The target is the ribonuclease VapC from a Planctomycetaceae bacterium.

Target sequence: MKNVYVLDASVALKAQLAEAGSEQARKLVADFLNGEIELIAPSTILVEIGHALTRAERRGIIPVGDSERLYKGFLRTSPRIIDFSQLLFRAITLSSETRIGVYDCLYVALEEREECELMTADERLVNTMAGKFDRIVVLEQK

Starting nanobody binder, numbered sequentially like the target: DVQLQASGGGSVQAGGSLRLSCVASQNISITGATGWYRQVPGSQRERVALIIGTTLFYAGSVEGRFTISRDNAKNSIYLQMNNLKPEDSAVYYCRAYRGKVYWGQGTQVTVSS

A model of the two together, with the target as the first chain:
């Protein structure tokens, strides 16, 4: 039996980039591929990663033309995908209650349903959900 | 249910070392994110060090100075703290996950300049 984690787009993106935390994110993905842990995510992660990579390209963070190459890298290491429609009503309720966008609340809804921990590099998500959800773990180093 | 007992805190001068221990009532080798947080009065607990799978995560302020480890045979988690600074002064809490989050009672670390 292995521990299951929800992987949010912020951590998944770090695994494709060369920035602070990328080494640890890649090691976490390696743990998943080696069967040490299980990773899951809502299907919206697929669009989120594509959006984030093309934005990074437009901002010069990655070379022109690299978004597709890095996206293919993400797909080879993708967590198990959960249909976001199963989570949507709960995510809408959470978004209304917390004023956090529904995309982030899909991840929270998934970790709540699966009774597992959510890994994020987004400290603001953790701080906003503090007191309501104690299974959200920040991996971002400051 | 998991009960966590933290120990090893104390007072040291800047540059000194301490070793924190946390003993769990149950096997924590298959738990979720496991490790140490710290808290100063008036602030939220902040992550110091975690073990997730085989990956170790450290707060940037302690990287290179602190080392997290665990001994599954003793149901124990450790935090070796070297080159301590006054800003490391806090109550340190161990954390484990097994269906839900569990916290130890905390152990005080005080570093004087």
């Amino acid at each position: 039996m292995k521990n299951v984690y929800v992987l949010d787009a912020s951590v998944a993106l770090k695994a494709q980039l060369a920035e602070a935390g990328s080494e640890q994110a890649r090691k976490l993905v390696a743990d998943f591929l080696n069967g040490e842990i299980e990773l899951i995510a809502p299907s919206t992660i697929l669009v989120e990663i594509g959006h984030a990579l093309t934005r990074a390209e437009r901002r010069g963070i990655i070379p022109v033309g690299d978004s597709e190459r890095l996206y293919k890298g993400f797909l080879r290491t993708s967590p198990r995908i959960i249909d976001f429609s199963q989570l949507l009503f709960r995510a809408i309720t959470l978004s209304s209650e917390t004023r956090i966008g529904v995309y982030d609340c899909l991840y929270v809804a998934l970790e709540e349903r699966e009774e597992c921990e959510l890994m994020t590099a987004d400290e603001r998500l953790v701080n906003t959900m503090a007191g309501k959800f104690d299974r959200i773990v920040v991996l971002e180093q400051k | 249910d998991v009960q966590l007992q933290a120990s090893g805190g104390g007072s040291v001068q800047a540059g000194g070392s301490l070793r924190l221990s946390c003993v769990a009532s149950q096997n924590i080798s298959i738990t979720g994110a496991t490790g140490w947080y710290r808290q100063v009065p008036g602030s939220q607990r902040e992550r110091v060090a975690l073990i997730i799978g085989t990956t170790l995560f450290y707060a940037g302020s302690v990287e290179g100075r602190f080392t997290i480890s665990r001994d599954n045979a003793k149901n124990s988690i450790y935090l070796q703290m070297n080159n301590l600074k006054p800003e490391d002064s806090a109550v340190y809490y161990c954390r484990a996950y097994r269906g839900k989050v569990y916290w130890g009672q905390g152990t005080q670390v005080t570093v004087s300049s």

All structures and binding effects described here are computed predictions, not measurements.

Problem. Binder Gly32 in CDR1 grazes target Asn3, Tyr5 and Glu117. Thr54 in CDR2 packs against target Asp31 and Glu36, and hydrogen-bonds to Asp31 through backbone and side chain. Is the G32K, T54P variant predicted to bind worse than the starting design?

Solution. Yes, far worse, with no reliable placement on the target. Proline lacks both the backbone NH and the hydroxyl, while lysine may crowd the glycine's site. Either could be responsible. The starting design remains the incumbent.

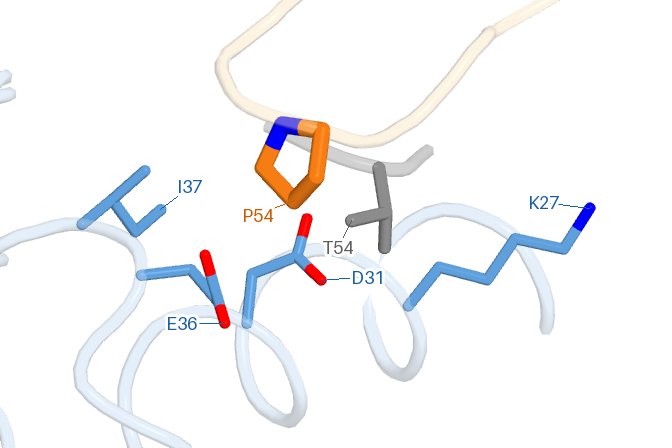
T54P near target Asp31 and Glu36, with the old side chain gray, the new one orange and target residues blue. The close-ups each come from a single predicted structure, whose polar contacts are dashed; only those that persist from model to model count as bonds in the text.

Problem. In CDR2, Phe57 lies against target Gln24 and Leu139, and the backbone of Tyr58 hydrogen-bonds to target Gln141. Is predicted binding impaired by F57N with Y58L?

Solution. Yes, it is impaired, and both are dropped. Asn57 bonds to the target's Val138 backbone and still meets Leu139, but Leu58 only brushes Glu140. Binder Ile52 and Thr55 also lose packing. A small polar side chain probably covers this patch less well than a ring, though Y58L may contribute.

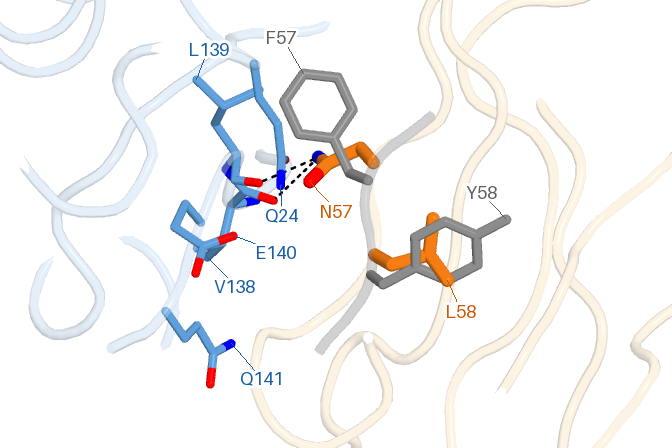
F57N and Y58L near target Gln24, Val138, Leu139 and Gln141.

Problem. The backbone of Thr31 in CDR1 bonds to target Asn3. In CDR2, Ile52 packs against target Tyr5, Leu28 and Met119, and Gly53 skims Tyr5, Asp31 and Ile37. Val101 in CDR3 rests on target Asp134 and Arg135. Suppose T31N, I52L, G53S and V101I were present. Would the modelled binder be poorer?

Solution. Yes, much poorer, and no dependable complex emerges. Reshaping the hydrophobic contact at 52 is one possible cause, but the mutations cannot be separated here. None is kept.

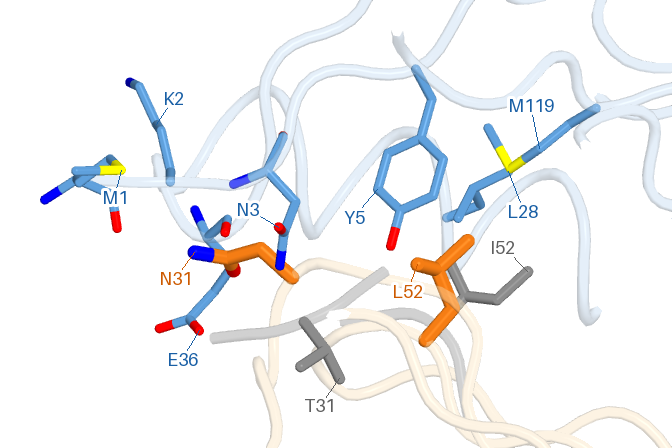
I52L and T31N, overlaid on the incumbent's pose, near target Asn3, Tyr5, Leu28 and Met119.

Problem. Leu56 in CDR2 makes only glancing contact with target Gln24. Say whether L56K hurts or helps predicted binding.

Solution. It helps, and this variant becomes the incumbent. Lys56 is just as peripheral, but a backbone-to-backbone hydrogen bond appears between binder Gly60 and target Gln141. Lysine may suit an exposed position better than leucine, although its own contacts do not explain the gain.

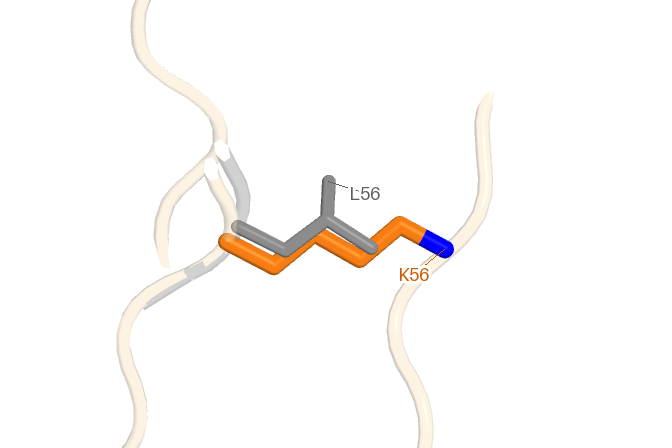
L56K, with no target residue close enough to be drawn.

Problem. Tyr97 in CDR3 packs against target Glu117 and Arg135, and hydrogen-bonds to Arg135 and the Glu115 backbone. Would you expect Y97F to destabilise the complex?

Solution. No, predicted stability stays about the same, and the incumbent stands. Phe97 packs against target Cys116, Glu117 and Arg135 without those hydrogen bonds, and the binder's Gly60 bond also goes. The ring seems to matter more than its hydroxyl.

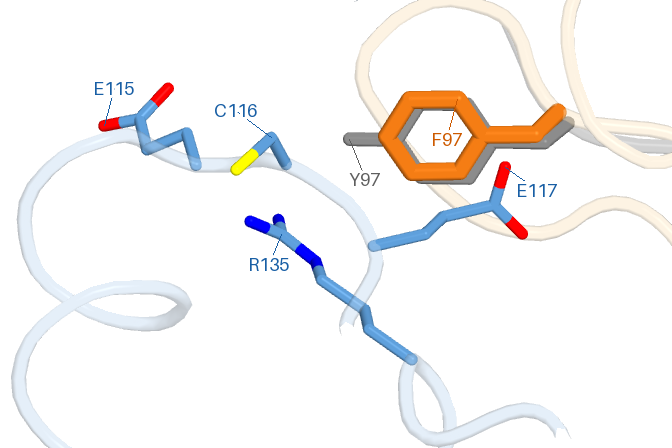
Y97F beside target Glu115, Cys116, Glu117 and Arg135.

Problem. In the incumbent, Phe57 covers target Gln24, Leu28 and Leu139. Is the F57W variant predicted to be worse at binding?

Solution. No, it is roughly equivalent and is not adopted. Trp57 trades target Leu28 for Ala25. Binder Arg47 and Ile52 gain packing on Leu139, and Thr55 bonds to the Leu28 backbone, while the Gly60 bond disappears. The patch apparently accepts a larger ring with little net change.

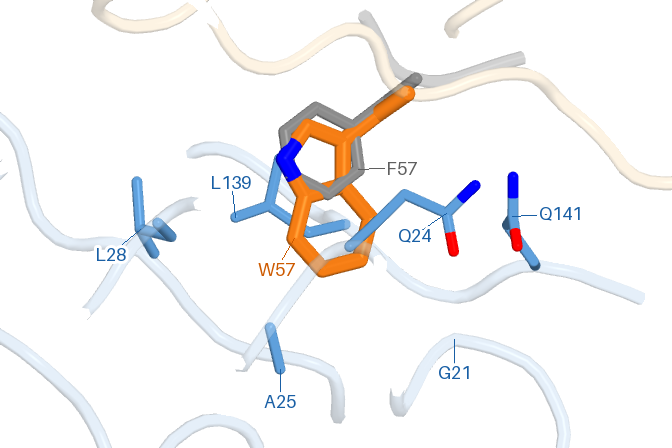
F57W among target Gln24, Ala25, Leu28 and Leu139.

Problem. Binder Ile30 and Thr31 hold target Asn3 through their backbones. Phe57 sits on the target's Leu139 patch, and Tyr97 on Glu117 and Arg135. Is modelled binding impaired by I30T, T31N, F57Y and Y97I together?

Solution. Yes, severely, and all are discarded. The model finds no convincing binding mode. Losing the flat ring at 97 or adding polar groups at the other sites could be costly, but no single cause is established.

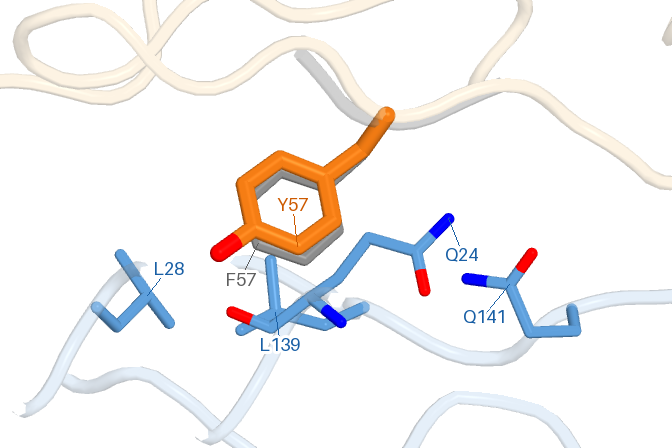
F57Y, overlaid on the incumbent's pose, near target Gln24, Leu28 and Leu139.

Problem. Binder Ile52 nestles against target Tyr5, Leu28 and Met119. Suppose I52L alone were present. Would predicted binding be poorer?

Solution. Yes, far poorer, so isoleucine stays. Leu52 keeps target Tyr5 and Met119 but swaps Leu28 for Leu139. Binder Phe57 also loses Leu28, and backbone bonds from Ala33 to target Tyr5 and from Gly60 to target Gln141 vanish. The two isomers are similarly hydrophobic, so this site probably selects for shape. This mutation could account for much of the earlier loss in the variant that included it.

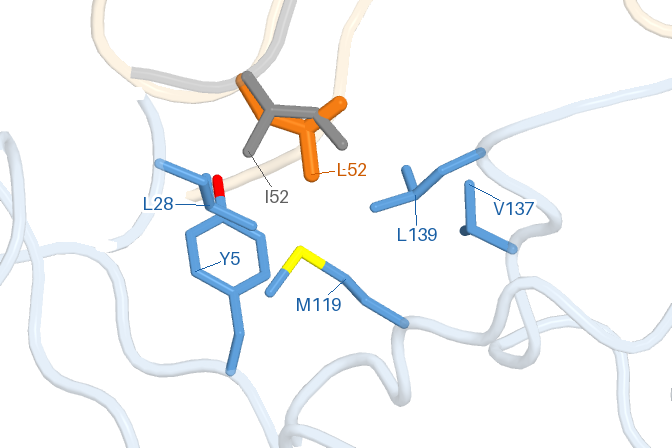
I52L among target Tyr5, Leu28, Met119 and Leu139.

Problem. Binder Gly53 lies in light contact with target Asp31 and Ile37. Say whether G53A hurts or helps predicted binding.

Solution. Neither, and the incumbent is unchanged. Ala53 packs against target Asp31, but hydrogen bonds from binder Arg47 to the target's Val138 backbone and from Thr55 to Asp31 are lost. There appears to be room for a methyl group, with gains and losses balancing.

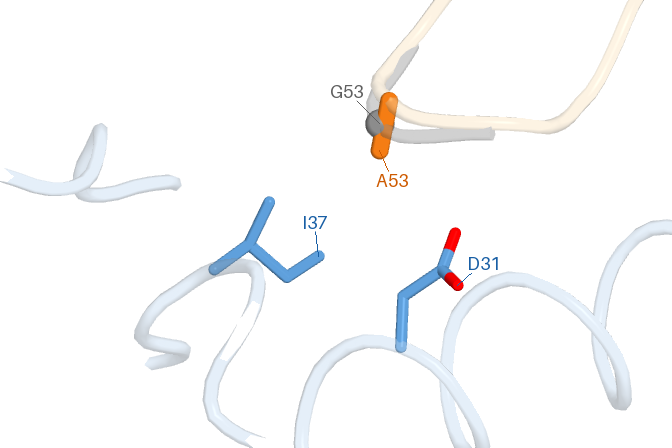
G53A beside target Asp31 and Ile37.

Problem. Binder Ile30 bonds to target Asn3, and Gly99 in CDR3 to target Arg135, both through the binder's backbone. Would you expect I30E with G99I to destabilise the complex?

Solution. Yes, the prediction is a large destabilisation, and neither is kept. Glu30 has no lasting target contact, Ile99 merely grazes target Glu115 and Arg135, and the Gly60 bond is lost. Backbone contacts can depend on side chains: isoleucine may disfavor the glycine's loop shape, or glutamate may pull CDR1 away.

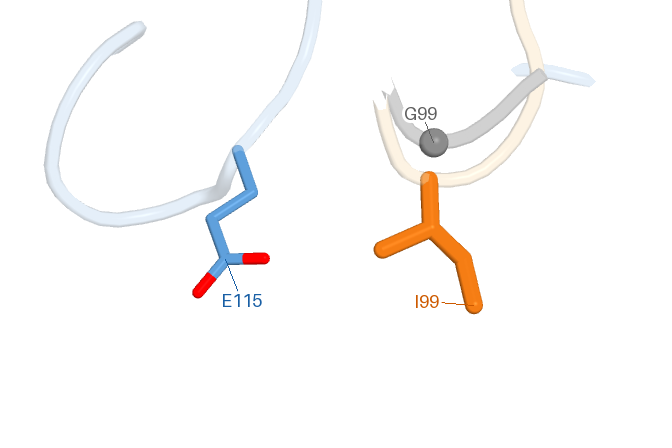
G99I near target Glu115.

Problem. Binder Thr31 bonds to target Asn3, Leu50 in CDR2 brushes target Val137, Thr54 grips target Asp31, and Phe57 covers target Gln24, Leu28 and Leu139. Is the T31I, L50K, T54I, F57Y variant predicted to bind worse than the incumbent?

Solution. Yes, far worse, with no trustworthy docked structure, and it is set aside. Isoleucine cannot replace the hydroxyl at 54, and Lys50 would bring a charge toward a hydrophobic surface. Both are plausible causes, but neither is isolated.

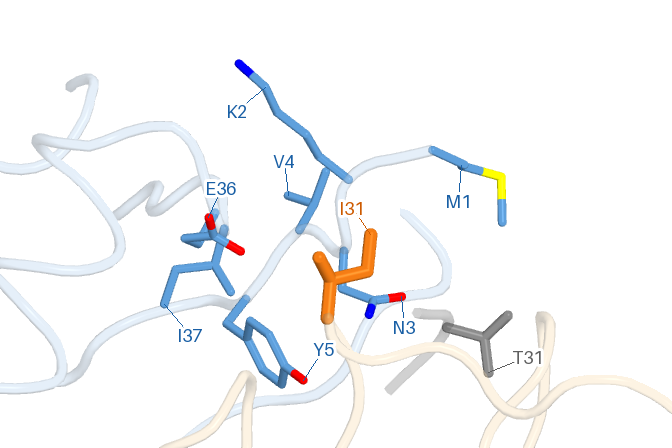
T31I, overlaid on the incumbent's pose, near target Asn3, Tyr5 and Glu36.

Problem. Binder Thr54 hydrogen-bonds to target Asp31, while Tyr97 lays its ring against target Glu117 and Arg135. Is predicted binding impaired by T54Y with Y97I?

Solution. Yes, heavily. The binder cannot be placed with confidence, and the incumbent stays. Tyrosine is probably too long to put its hydroxyl where threonine does, and isoleucine offers no flat face at 97. Either change might suffice.

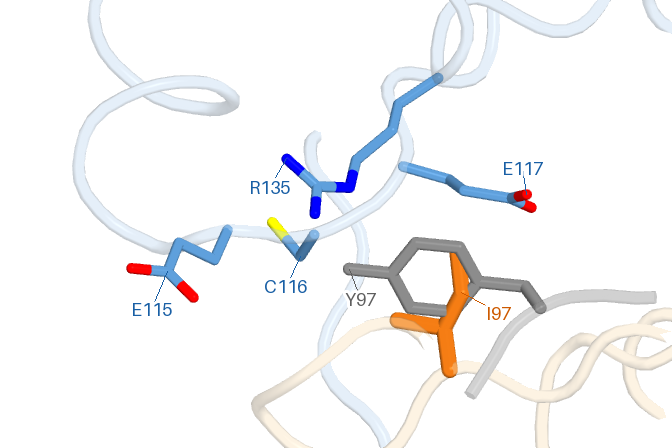
Y97I beside target Glu115, Cys116, Glu117 and Arg135.

Problem. Binder Gly53 sits near target Asp31 and Ile37. Thr55 in CDR2 packs against target Gln24 and Lys27 and hydrogen-bonds to Asp31. Suppose G53D and T55N were present. Would the modelled binder be poorer?

Solution. Yes, much poorer, with no credible complex, so both are dropped. Alanine fits at 53, but aspartate adds more bulk and a negative charge that target Asp31 would likely repel. T55N may add to the loss.

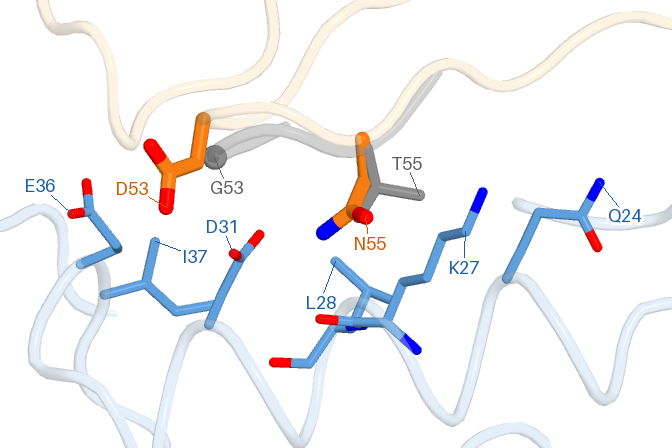
T55N and G53D, overlaid on the incumbent's pose, near target Gln24, Lys27 and Asp31.

Problem. The backbone of binder Thr31 bonds to target Asn3, and Phe57 packs against target Gln24, Leu28 and Leu139. Say whether T31M with F57W hurts or helps predicted binding.

Solution. The pair helps, giving a new incumbent. Met31 keeps the Asn3 bond, Trp57 covers target Gln24, Ala25 and Leu139, and binder Ile52 gains Leu139. Binder Thr55 loses its Gln24 packing and Asp31 bond, and the Gly60 bond goes. Since F57W alone changes little, the gain likely comes from methionine or from the combination. The contacts do not show why.

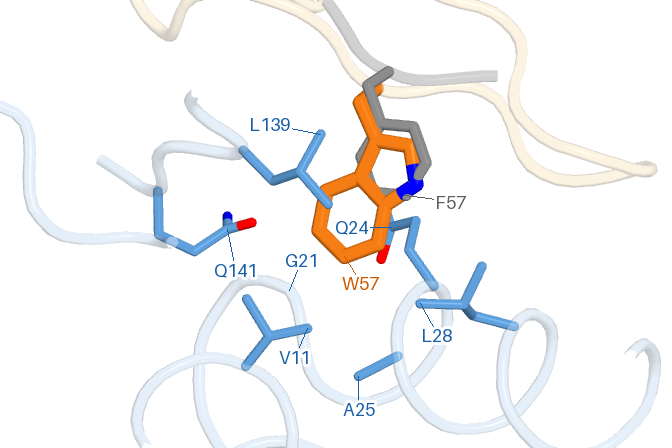
F57W among target Gln24, Ala25, Leu28 and Leu139.

Problem. Binder Ile30 bonds to target Asn3 through its backbone, and Gly53 skims target Asp31 and Ile37. Tyr97 bonds to the target's Glu115 backbone and packs against Glu117 and Arg135, while Arg98 in CDR3 has no persistent contact. Would you expect I30V, G53A, Y97F and R98K to destabilise the complex?

Solution. No, the complex is predicted to be stabilised, and all are carried into the new incumbent. Val30 keeps the Asn3 bond, Ala53 packs against target Asp31, Phe97 meets target Cys116, Glu117 and Arg135, and Lys98 stays clear. G53A and Y97F are each about neutral in the earlier background, so small effects may add up, or the other mutations may contribute.

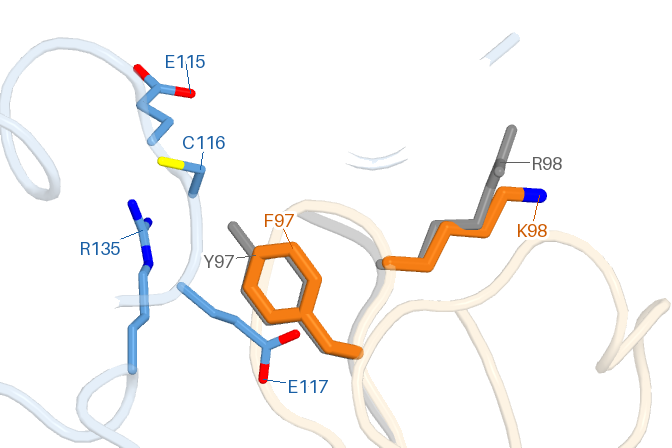
Y97F and R98K near target Cys116, Glu117 and Arg135.

Problem. Binder Ile52 now contacts target Tyr5, Leu28, Met119 and Leu139. Is the I52N variant predicted to bind worse than the incumbent?

Solution. Yes, far worse, and no reliable arrangement is found. An amide among these largely nonpolar side chains would probably give up water without finding good partners. With the leucine result, this suggests that the site needs both hydrophobicity and the right shape. Ile52 is retained.

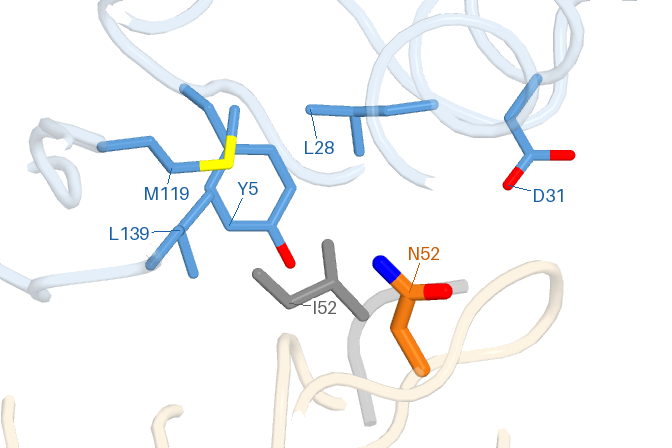
I52N, overlaid on the incumbent's pose, near target Tyr5, Leu28, Met119 and Leu139.

Problem. Ala33 in CDR1 makes a backbone hydrogen bond to target Glu117. Is predicted binding impaired by A33F?

Solution. Yes, it is impaired, and alanine stays. Phe33 keeps that bond and packs against target Tyr5, Glu117, Met119, Val137 and Leu139, but binder Ile52 loses Met119 and Leu139. The ring seems to compete for a surface that isoleucine already fills well, so its extra contacts bring no net benefit.

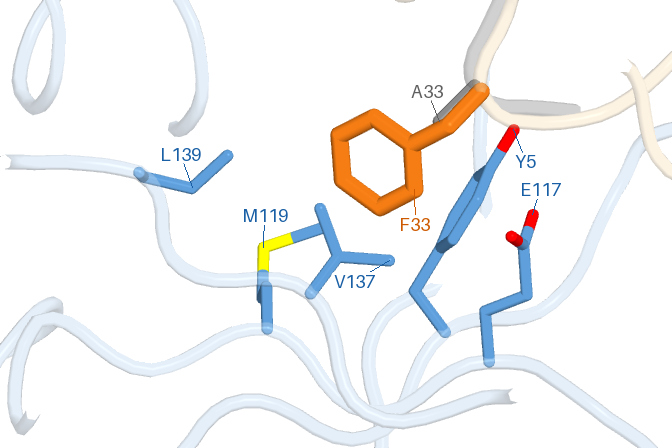
A33F among target Tyr5, Glu117, Met119, Val137 and Leu139.

Problem. Binder Met31 bonds to target Asn3 through its backbone, and Phe97 packs against target Cys116, Glu117 and Arg135. Suppose M31V and F97Y were present. Would predicted binding be poorer?

Solution. Yes, far poorer, and neither is adopted. Val31 keeps the Asn3 bond and Tyr97 bonds to target Arg135 and the Glu115 backbone, while binder Val101 loses its packing on Arg135. Tyrosine and phenylalanine are about equivalent earlier, so suspicion falls on M31V. It is not tested alone here, and the contacts hardly explain so large a drop.

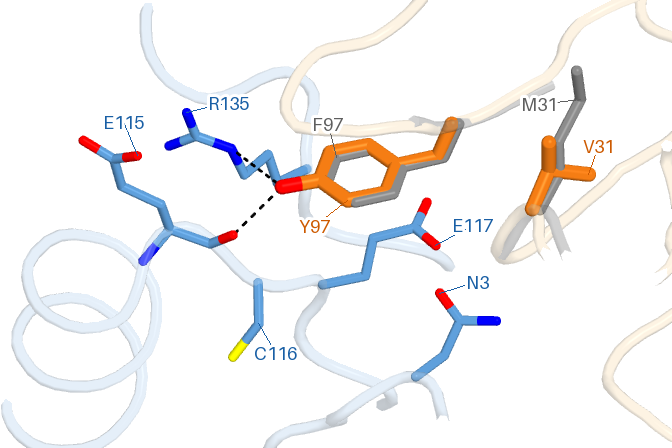
F97Y and M31V near target Asn3, Glu115, Glu117 and Arg135.

The best design overall carries I30V, T31M, G53A, L56K, F57W, Y97F and R98K. It is predicted to bind far better than the starting design, with a confidently modelled interface.

Final sequence: DVQLQASGGGSVQAGGSLRLSCVASQNISVMGATGWYRQVPGSQRERVALIIATTKWYAGSVEGRFTISRDNAKNSIYLQMNNLKPEDSAVYYCRAFKGKVYWGQGTQVTVSS

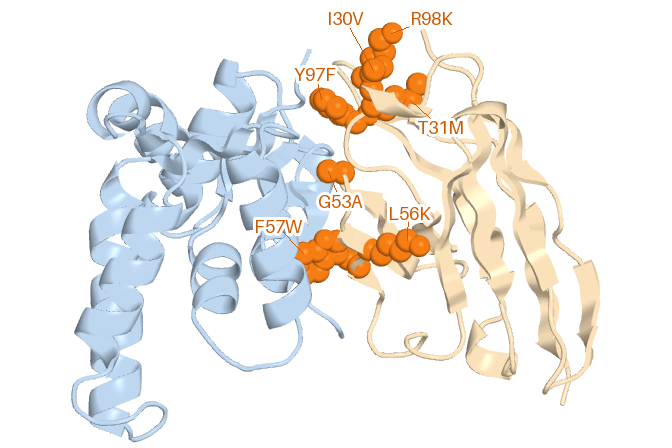
The final complex, with the target pale blue, the binder pale orange and side chains that differ from the start as orange spheres.

The predictions favor a closely fitted hydrophobic center, with binder Ile52 against target Tyr5, Leu28, Met119 and Leu139, and a small Ala33 that leaves it room. Aromatic rings suit the flanks: tryptophan or phenylalanine at 57 over target Gln24 and Leu139, and phenylalanine or tyrosine at 97 against target Glu117 and Arg135. Near target Asp31, they favor glycine or alanine at 53 and a hydrogen-bonding threonine at 54, though Thr54 is only replaced alongside other mutations.

The favored design also holds target Asn3 through the backbones of Val30 and Met31, and has lysine at the peripheral position 56. Its untested supports include binder Arg95, salt-bridged to target Glu117, and framework Arg47, bonded to the backbone of target Val138 and Glu140.

The predictions argue most directly against leucine or asparagine at 52 and a bulky ring at 33. Combined mutations also counsel caution with valine at 31, acidic residues at 30 or 53, replacing Gly32 or Gly99, and removing the rings at 57 or 97.